Interviewer: The target is a DUF1735 domain-containing protein from a Bacteroidales bacterium.

Target sequence: MKTIAKTRFIKILALLTGLFSLVSCQDDELCEESTANRLRMGFYTPVVTSGNPTPYTVDSLTVYGVGRPDSLIYDNRQNVRSIEVPLNPTTNRTGFVLIFPDNITDTLWVDYQTELNFISAECGFAMFYDIELVSHTNNRISFFQINQNLVTNSLEEHIKILLYPDPGP

Starting binder: MEEYLKKALERMEDLPRDPDKAGQYTFFFKDKKGKIKNLVIVKKGDSLLYFFTDNPEEAEKKVEELREKLQ

Computed backbone of the complex, before any changes:
Amino acid sequence: MKTIAKTRFIKILALLTGLFSLVSCQDDELCEESTANRLRMGFYTPVVTSGNPTPYTVDSLTVYGVGRPDSLIYDNRQNVRSIEVPLNPTTNRTGFVLIFPDNITDTLWVDYQTELNFISAECGFAMFYDIELVSHTNNRISFFQINQNLVTNSLEEHIKILLYPDPGP
Amino acid sequence: MEEYLKKALERMEDLPRDPDKAGQYTFFFKDKKGKIKNLVIVKKGDSLLYFFTDNPEEAEKKVEELREKLQ
């Protein structure tokens, strides 16, 4: 019950200093996260366990955007289970180059529609992406599964990247 | 259906290709009703074969067959 009494009491005494400071800190952080909606992709092998592809950890991975080879998103990152990559909000497509062990390389393109969405009075708008087309080569990547085509501020996995089970020589 | 193939062929221009090897290129489309359509292209040089599929596991078997045909 004492929440109501505390609220009244705090309003009278803490109006002066404390409560106003605490309230203002949290809203700004939510807005910044909303504007950085990333495409989330996990690695799997097509070996099915319990009706689902088996999670796979890539020993090392380098990722960069097509046309931006000097701006690495992942730089020889070790033991990679999944990646998060930015989509270009000013275009309707973004490309990535994925470099797997032994320099086996695939190129991935994602085509989407952009939709500017109202989040809240504090955050304003954030860009959402509705994936329409995924195109890729097949040097290491066997297939894709789209789990969720709508890229928002949610932390869902959008795409499963299925890798060949036995990389050869 | 032909719209998907036309779009896929346009997008292949942005993918690296080796004309001396049979390459696979996979295209996942969301149709007007929100359903996913999967188009697989297998290409070597000027030769091109393709198929649509709703089943990724069946697709792997068919790709092996098409690679052998393009040998």
């Amino acid at each position: 019950m004492k929440t109501i009494a505390k609220t009244r009491f705090i309003k009278i005494l803490a109006l002066l200093t404390g409560l106003f400071s605490l309230v203002s800190c949290q809203d700004d952080e939510l807005c910044e996260e909303s504007t950085a909606n990333r495409l989330r992709m996990g690695f799997y092998t097509p070996v099915v366990t319990s009706g689902n592809p088996t999670p796979y950890t890539v020993d090392s991975l380098t990722v960069y955007g097509v046309g931006r080879p000097d701006s690495l998103i992942y730089d020889n990152r070790q033991n990679v289970r999944s990646i998060e990559v930015p989509l270009n909000p000013t275009t309707n497509r973004t490309g990535f180059v994925l470099i797997f062990p032994d320099n086996i390389t695939d190129t991935l393109w994602v085509d989407y529609q952009t939709e500017l969405n109202f989040i809240s009075a504090e955050c304003g708008f954030a860009m959402f992406y509705d994936i329409e087309l995924v195109s890729h080569t097949n040097n290491r990547i066997s297939f894709f599964q789209i789990n969720q085509n709508l890229v928002t501020n949610s932390l869902e996995e959008h795409i499963k990247i299925l890798l060949y089970p036995d990389p050869g020589p | 259906m032909e719209e998907y193939l036309k779009k896929a062929l346009e997008r292949m221009e942005d993918l690296p290709r080796d004309p001396d090897k049979a390459g696979q290129y996979t295209f996942f489309f969301k149709d007007k009703k929100g359903k996913i359509k999967n188009l697989v292209i297998v290409k070597k040089g000027d030769s091109l074969l393709y198929f649509f599929t709703d089943n990724p596991e069946e697709a792997e078997k068919k790709v092996e067959e098409l690679r052998e045909k393009l040998q």

Designer: Every structure and outcome here is a computed prediction, and none is measured in an experiment.

Interviewer: What happens with F27M/E60D?

Designer: It comes out behind the starting design in the prediction. On the binder's first strand, F27 lies against target L133 and S135. Methionine reaches only S135, and neighbouring F29 also loses L133. In the second helix, D60 preserves the hydrogen bond to target S142. Poorer cover of the hydrophobic L133 may be the cost, though the edits aren't separated.

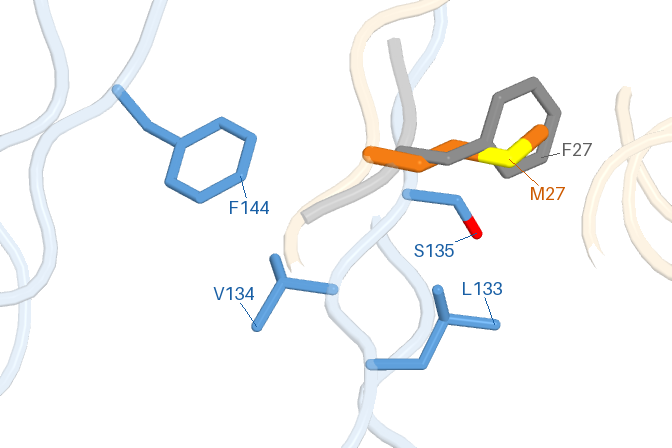
F27M beside target L133, V134, S135 and F144, with the old side chain gray, the new one orange and target residues blue. Each close-up shows one of several predicted models, with close polar atoms joined by dashes; the text counts only contacts that most of the models share.

Interviewer: And F28L, one step along that strand?

Designer: It is predicted to bind far better and becomes the baseline. The backbone still pairs with target V134, while the side chain trades V134 for F144 and stays against I146. Leucine may settle into this hydrophobic patch more easily than a rigid phenyl ring, although that modest shift hardly explains so large a gain.

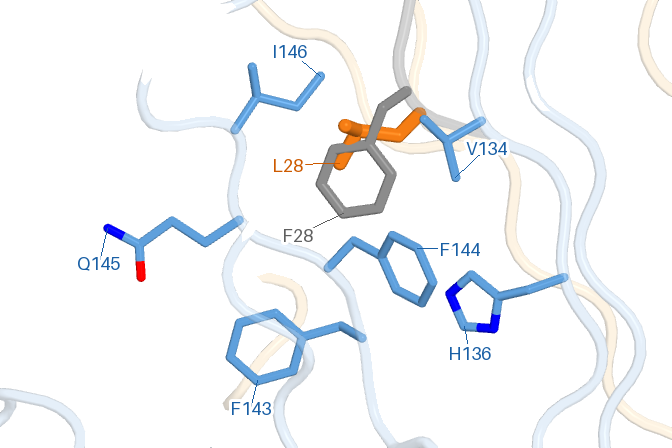
F28L among target V134, H136, F143, F144 and I146.

Interviewer: What about R11E/L15Q/K30L/E57H?

Designer: The predicted effect is strongly negative, and the binder no longer has a reliable placement. In the baseline, R11 in the first helix and K30 on the first strand form salt bridges with target D111 and D130. L15 sits in a loop against target T107 and S135 through T137, and E57 touches target F143. Removing those bridges and putting an acid near D111 could be harmful, but no single edit can be blamed.

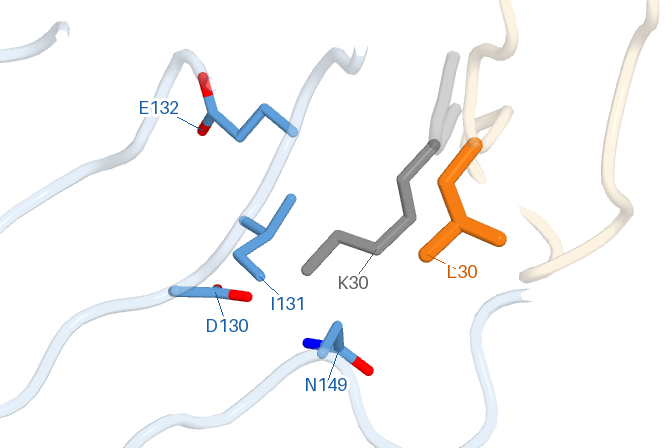
K30L overlaid on the baseline's pose, near target D130, I131, E132 and N149.

Interviewer: How does L15F fare?

Designer: It scores below the baseline. The ring keeps leucine's partners and adds target W109, and binder F27 gains target L133. However, binder D14 loses its backbone hydrogen bond to W109, and R11 stops packing against D111 and L133. The extra bulk may unsettle the end of the first helix.

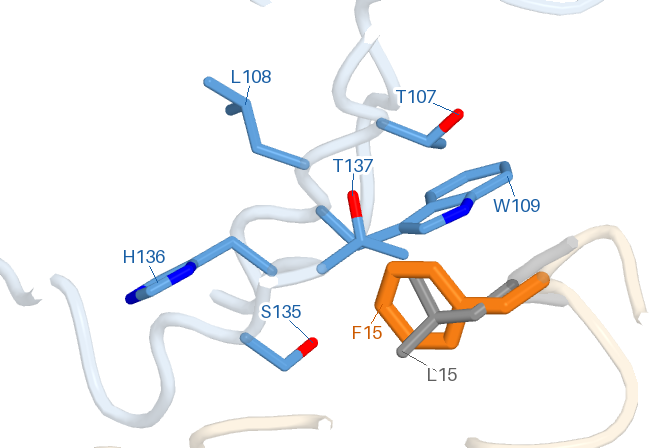
L15F near target T107, W109, S135, H136 and T137.

Interviewer: And M12Y, in the first helix?

Designer: It comes out behind in the prediction. Neither residue touches the target consistently, and the only new contact is between binder N38 and target F143. The interface doesn't explain this loss.

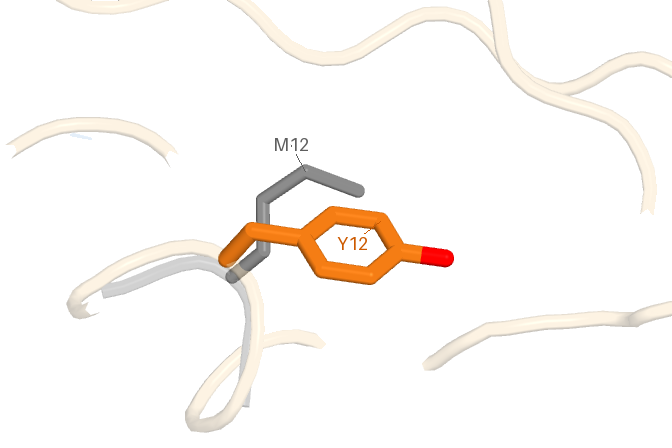
M12Y, with no target residue close enough to draw.

Interviewer: What does L15F/L28Y do?

Designer: This variant is predicted to bind better, and both edits join the baseline. F15 again adds target W109. Y28 retains leucine's contacts, extends to target V134, H136 and F143, and forms hydrogen bonds with H136 and the backbone of F144. Since L15F alone was unfavorable, the tyrosine probably drives the gain, with a ring for the hydrophobic patch and a hydroxyl for its polar groups.

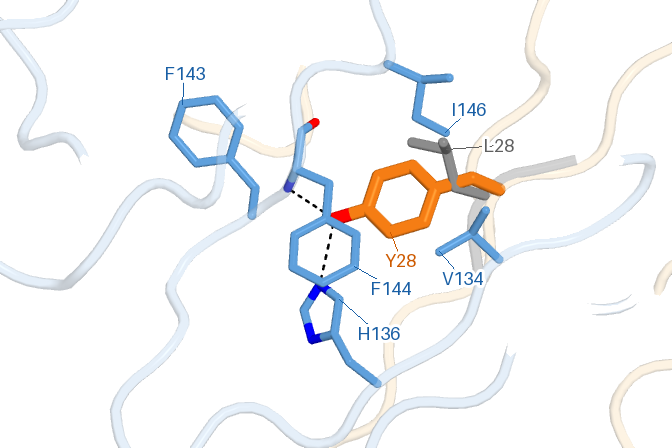
L28Y among target V134, H136, F143, F144 and I146.

Interviewer: What about F15G/K30F?

Designer: The predicted effect is negative. Glycine gives up the ring's broad contact, merely grazing target W109, and binder D14 loses its backbone bond there. F30 keeps the strand pairing with target E132 and reaches I146, but cannot form lysine's salt bridge with D130. Either edit could contribute, though the emptied space at 15 is a natural suspect.

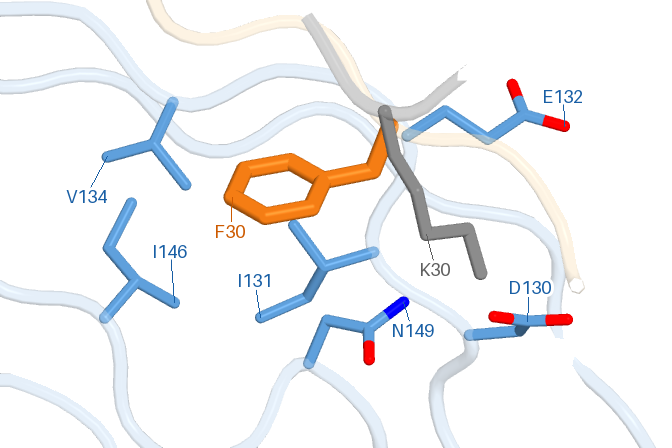
K30F near target D130, E132, I146 and N149.

Interviewer: How does Q24S/Y25A/N38I/V63L turn out?

Designer: It comes out ahead in the prediction, and all these edits carry forward. The changes gather around target N138. S24 hydrogen-bonds to it in place of glutamine's backbone pairing and packing, while A25 drops tyrosine's contact with target T137 and bonds to N138 through its backbone. I38, on the second strand, stays clear of the target.

In the binder's second helix, L63 now rests against N138, R67 bonds to that residue's backbone, and E64 bonds to target Y164. Smaller strand residues and a longer one at 63 may help the helix close onto this loop, but the credit belongs to the group.

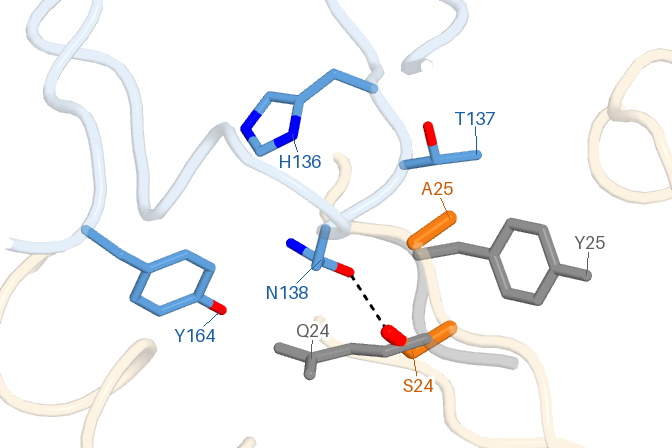
Q24S and Y25A near target H136, T137, N138 and Y164.

Interviewer: And P16R, in the loop after the first helix?

Designer: It is predicted to bind worse. Proline only brushes target T107, arginine finds no lasting partner, and binder E64 loses its bond to target Y164. Proline's rigidity may help shape the loop that holds F15.

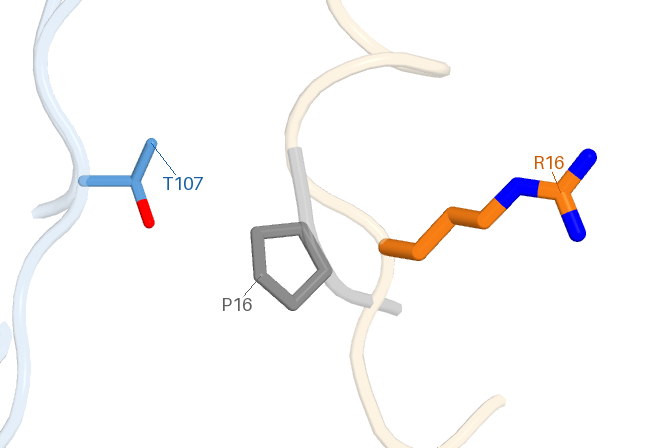
P16R beside target T107.

Interviewer: What happens with R11H/Y28M?

Designer: It scores far below the baseline. H11 still touches target R93, but the salt bridge with D111 becomes a hydrogen bond. M28 remains on the hydrophobic patch, against target F143, F144 and I146, without tyrosine's bonds to H136 and the F144 backbone. Both positions give up specific polar interactions, and either may account for the drop.

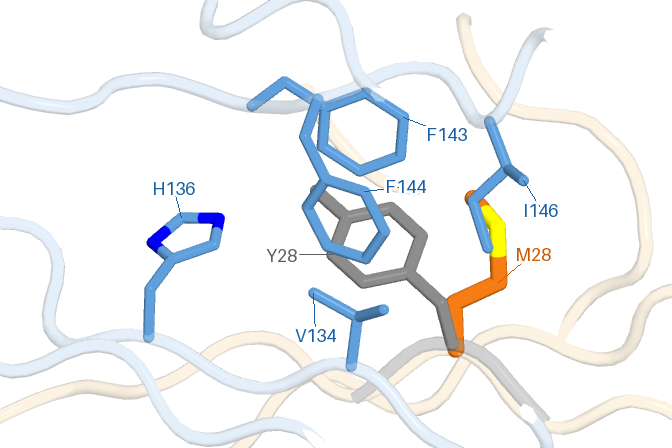
Y28M among target V134, H136, F143, F144 and I146.

Interviewer: And S24Q/Y28E?

Designer: It falls far behind in the prediction, with no dependable bound arrangement from which to read new contacts. The edits replace the serine bonded to target N138 and the tyrosine lying on V134, F144 and I146. Earlier baselines accommodated Q24, so I suspect the glutamate, since burying a charge among hydrophobic residues is costly.

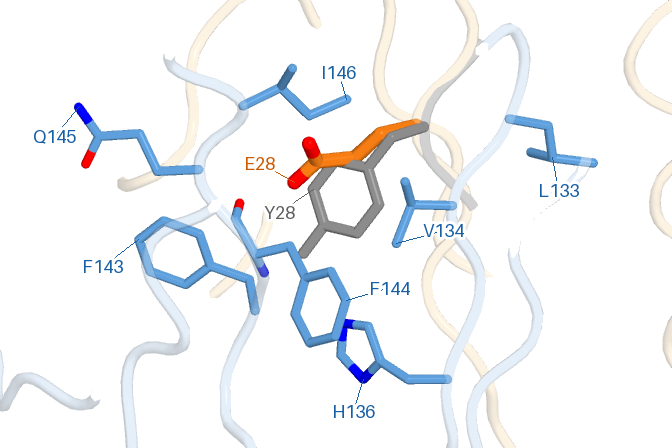
Y28E near target V134, H136, F143, F144 and I146.

Interviewer: What about R11I/Y28F?

Designer: The predicted effect is large and negative. I11 packs against target R93, W109 and L133 but has no charge to pair with D111. F28 stays on the hydrophobic patch without the hydroxyl's bonds to target H136 and F144. Added nonpolar contact at 11 apparently fails to compensate for these losses.

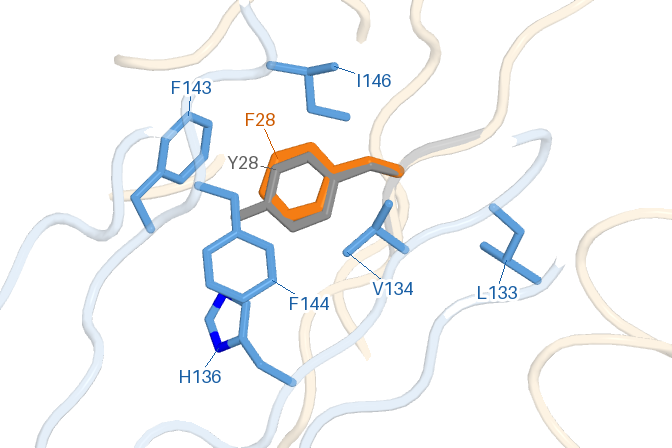
Y28F near target L133, V134, H136, F144 and I146.

Interviewer: What does K30N do?

Designer: It is about level in the prediction, so the baseline keeps lysine. Asparagine loses the salt bridge with target D130, gains a hydrogen bond to N149 and preserves the backbone pairing with E132. That bridge therefore looks replaceable, at least by another polar contact.

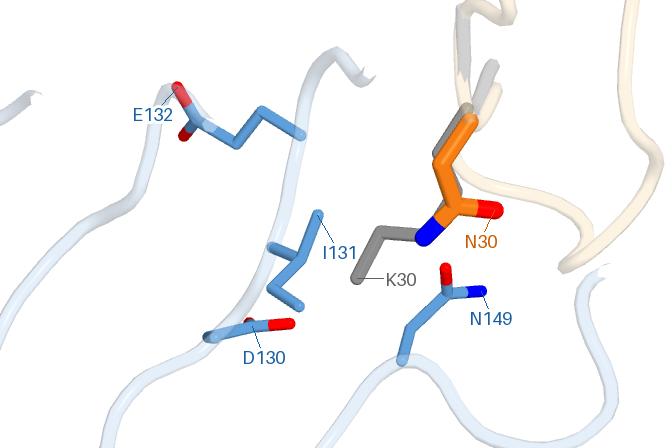
K30N near target D130, I131, E132 and N149.

Interviewer: And Y28F/E57D?

Designer: This variant scores below the baseline. F28 again lacks the bonds to target H136 and F144, and the shorter D57, in the second helix, no longer reaches target F143. Binder I38 and A59 pick up F143 instead, which makes the missing hydroxyl the likelier cause.

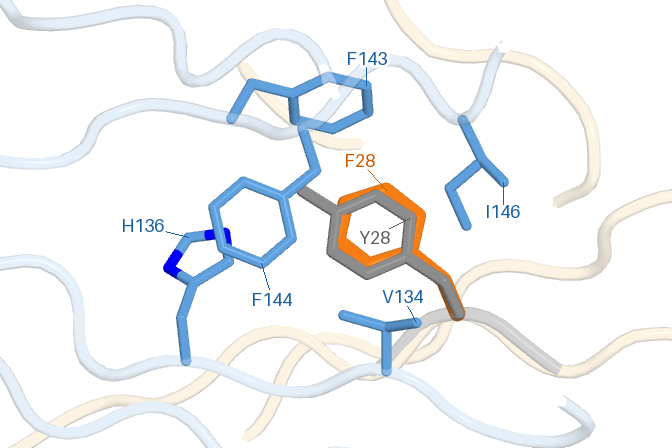
Y28F among target V134, H136, F143, F144 and I146.

Interviewer: How about E64G, further along that helix?

Designer: The predicted effect is roughly neutral, and E64 stays. Glycine removes the hydrogen bond to target Y164, so that bond seems to contribute little. Its disappearance is thus a weak explanation for the result with P16R.

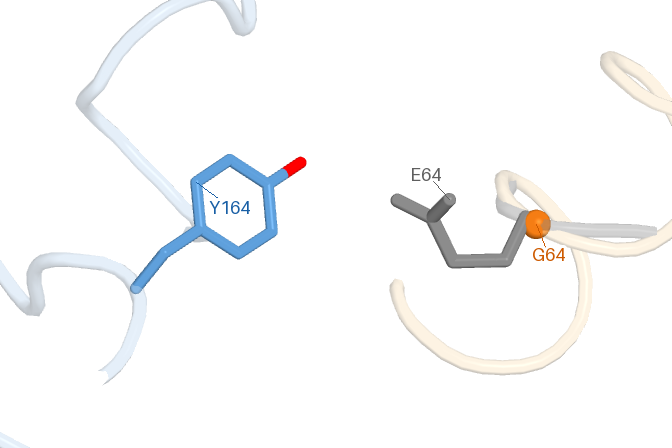
E64G beside target Y164.

Interviewer: And K30R/N55D?

Designer: It is predicted to bind about as well, and the baseline stands. Arginine maintains the salt bridge with target D130 and the pairing with E132, adding a bond to the I131 backbone. Binder position 55, in a loop, has no regular target contact either way. Position 30 seems to accept a range of polar side chains.

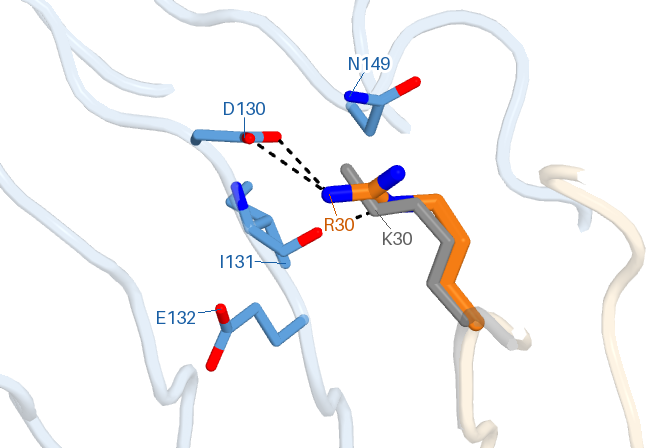
K30R near target D130, I131, E132 and N149.

Interviewer: What happens with F15H/F27L?

Designer: It comes out behind in the prediction. H15 leaves target W109, S135 and H136 and forms hydrogen bonds with T107, N139 and the T105 backbone. L27 still covers target L133 and S135, but binder K30 loses both its salt bridge and its backbone pairing. The polar ring may draw the loop away and disturb the strand, though the smaller L27 could also contribute.

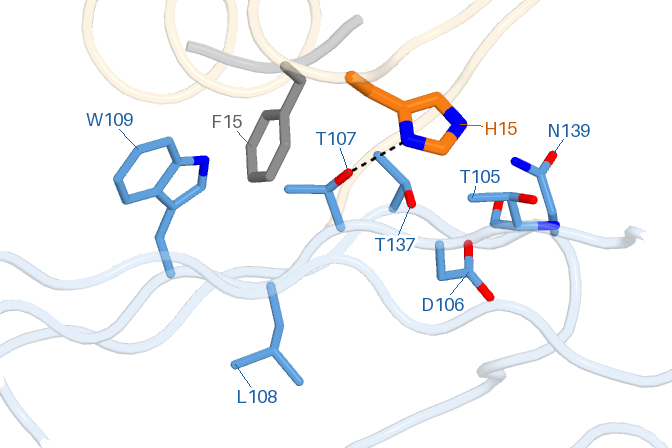
F15H near target T105, D106, T107, W109, T137 and N139.

Interviewer: What about E57K?

Designer: It scores level with the baseline and isn't kept. Lysine leaves target F143 and just skims V48, while binder Y28 gains contact with F143. Even a charge reversal is tolerated, suggesting that position 57 is peripheral.

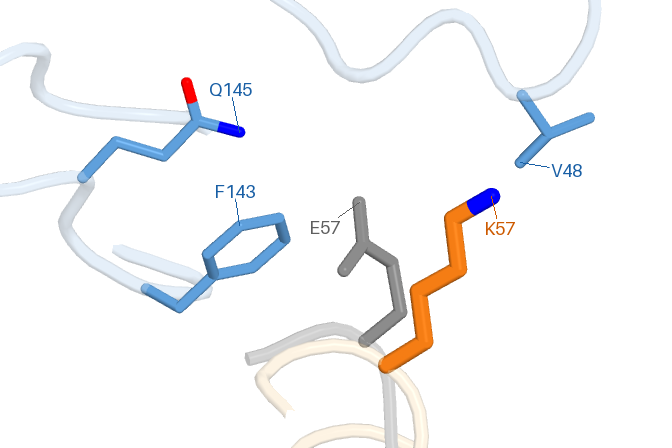
E57K near target V48, F143 and Q145.

Interviewer: And Y28F by itself?

Designer: It is predicted to bind worse. The ring still lies against target V134, F144 and I146, but the bonds to H136 and the F144 backbone vanish. This isolates the hydroxyl as valuable. The loss is smaller than with R11I/Y28F, which suggests that R11 matters too.

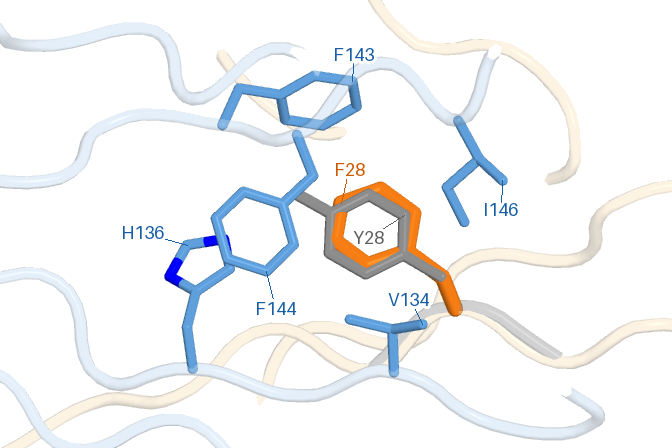
Y28F alongside target V134, H136, F143, F144 and I146.

Interviewer: Which design is best overall?

Designer: The one carrying L15F/Q24S/Y25A/F28Y/N38I/V63L. It is predicted to bind far better than the start, with a confidently modelled interface.

Final binder: MEEYLKKALERMEDFPRDPDKAGSATFYFKDKKGKIKILVIVKKGDSLLYFFTDNPEEAEKKLEELREKLQ

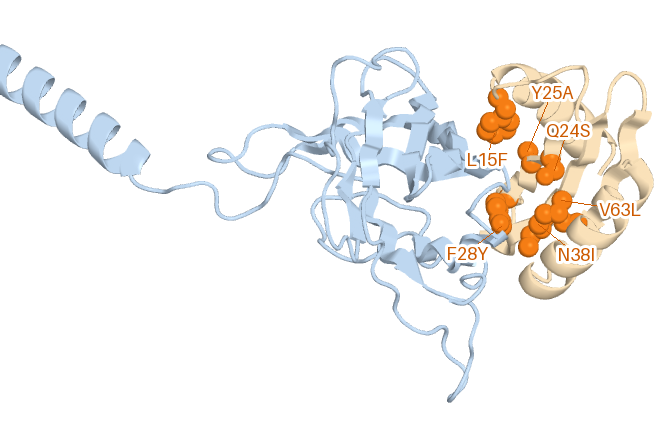
The whole final complex, with the target pale blue, the binder pale orange and side chains that differ from the start as orange spheres.

Interviewer: So what does this target want from a binder?

Designer: The predictions favor a strand whose backbone at binder positions 26, 28 and 30 pairs with target H136, V134 and E132. Position 28 is the clearest anchor. Tyrosine does best there, covering V134, F144 and I146 while bonding to H136 and the F144 backbone. Without that hydroxyl, leucine appears preferable to phenylalanine.

Around it, they favor arginine at binder position 11 for target D111, phenylalanines at 27 and 29 over target L133, and proline at 16. Position 15 seems to need a hydrophobic side chain, with no evidence that phenylalanine beats leucine. Small residues at 24 and 25 suit the target's N138 loop, as a group with I38 and L63. Binder position 30 accepts several polar residues, and 57 and 64 are forgiving.

The predictions argue against tyrosine at 12 and, from combined edits, against an acid at 28, losing the positive charge at 11, glycine or a polar residue at 15, and a smaller side chain at 27.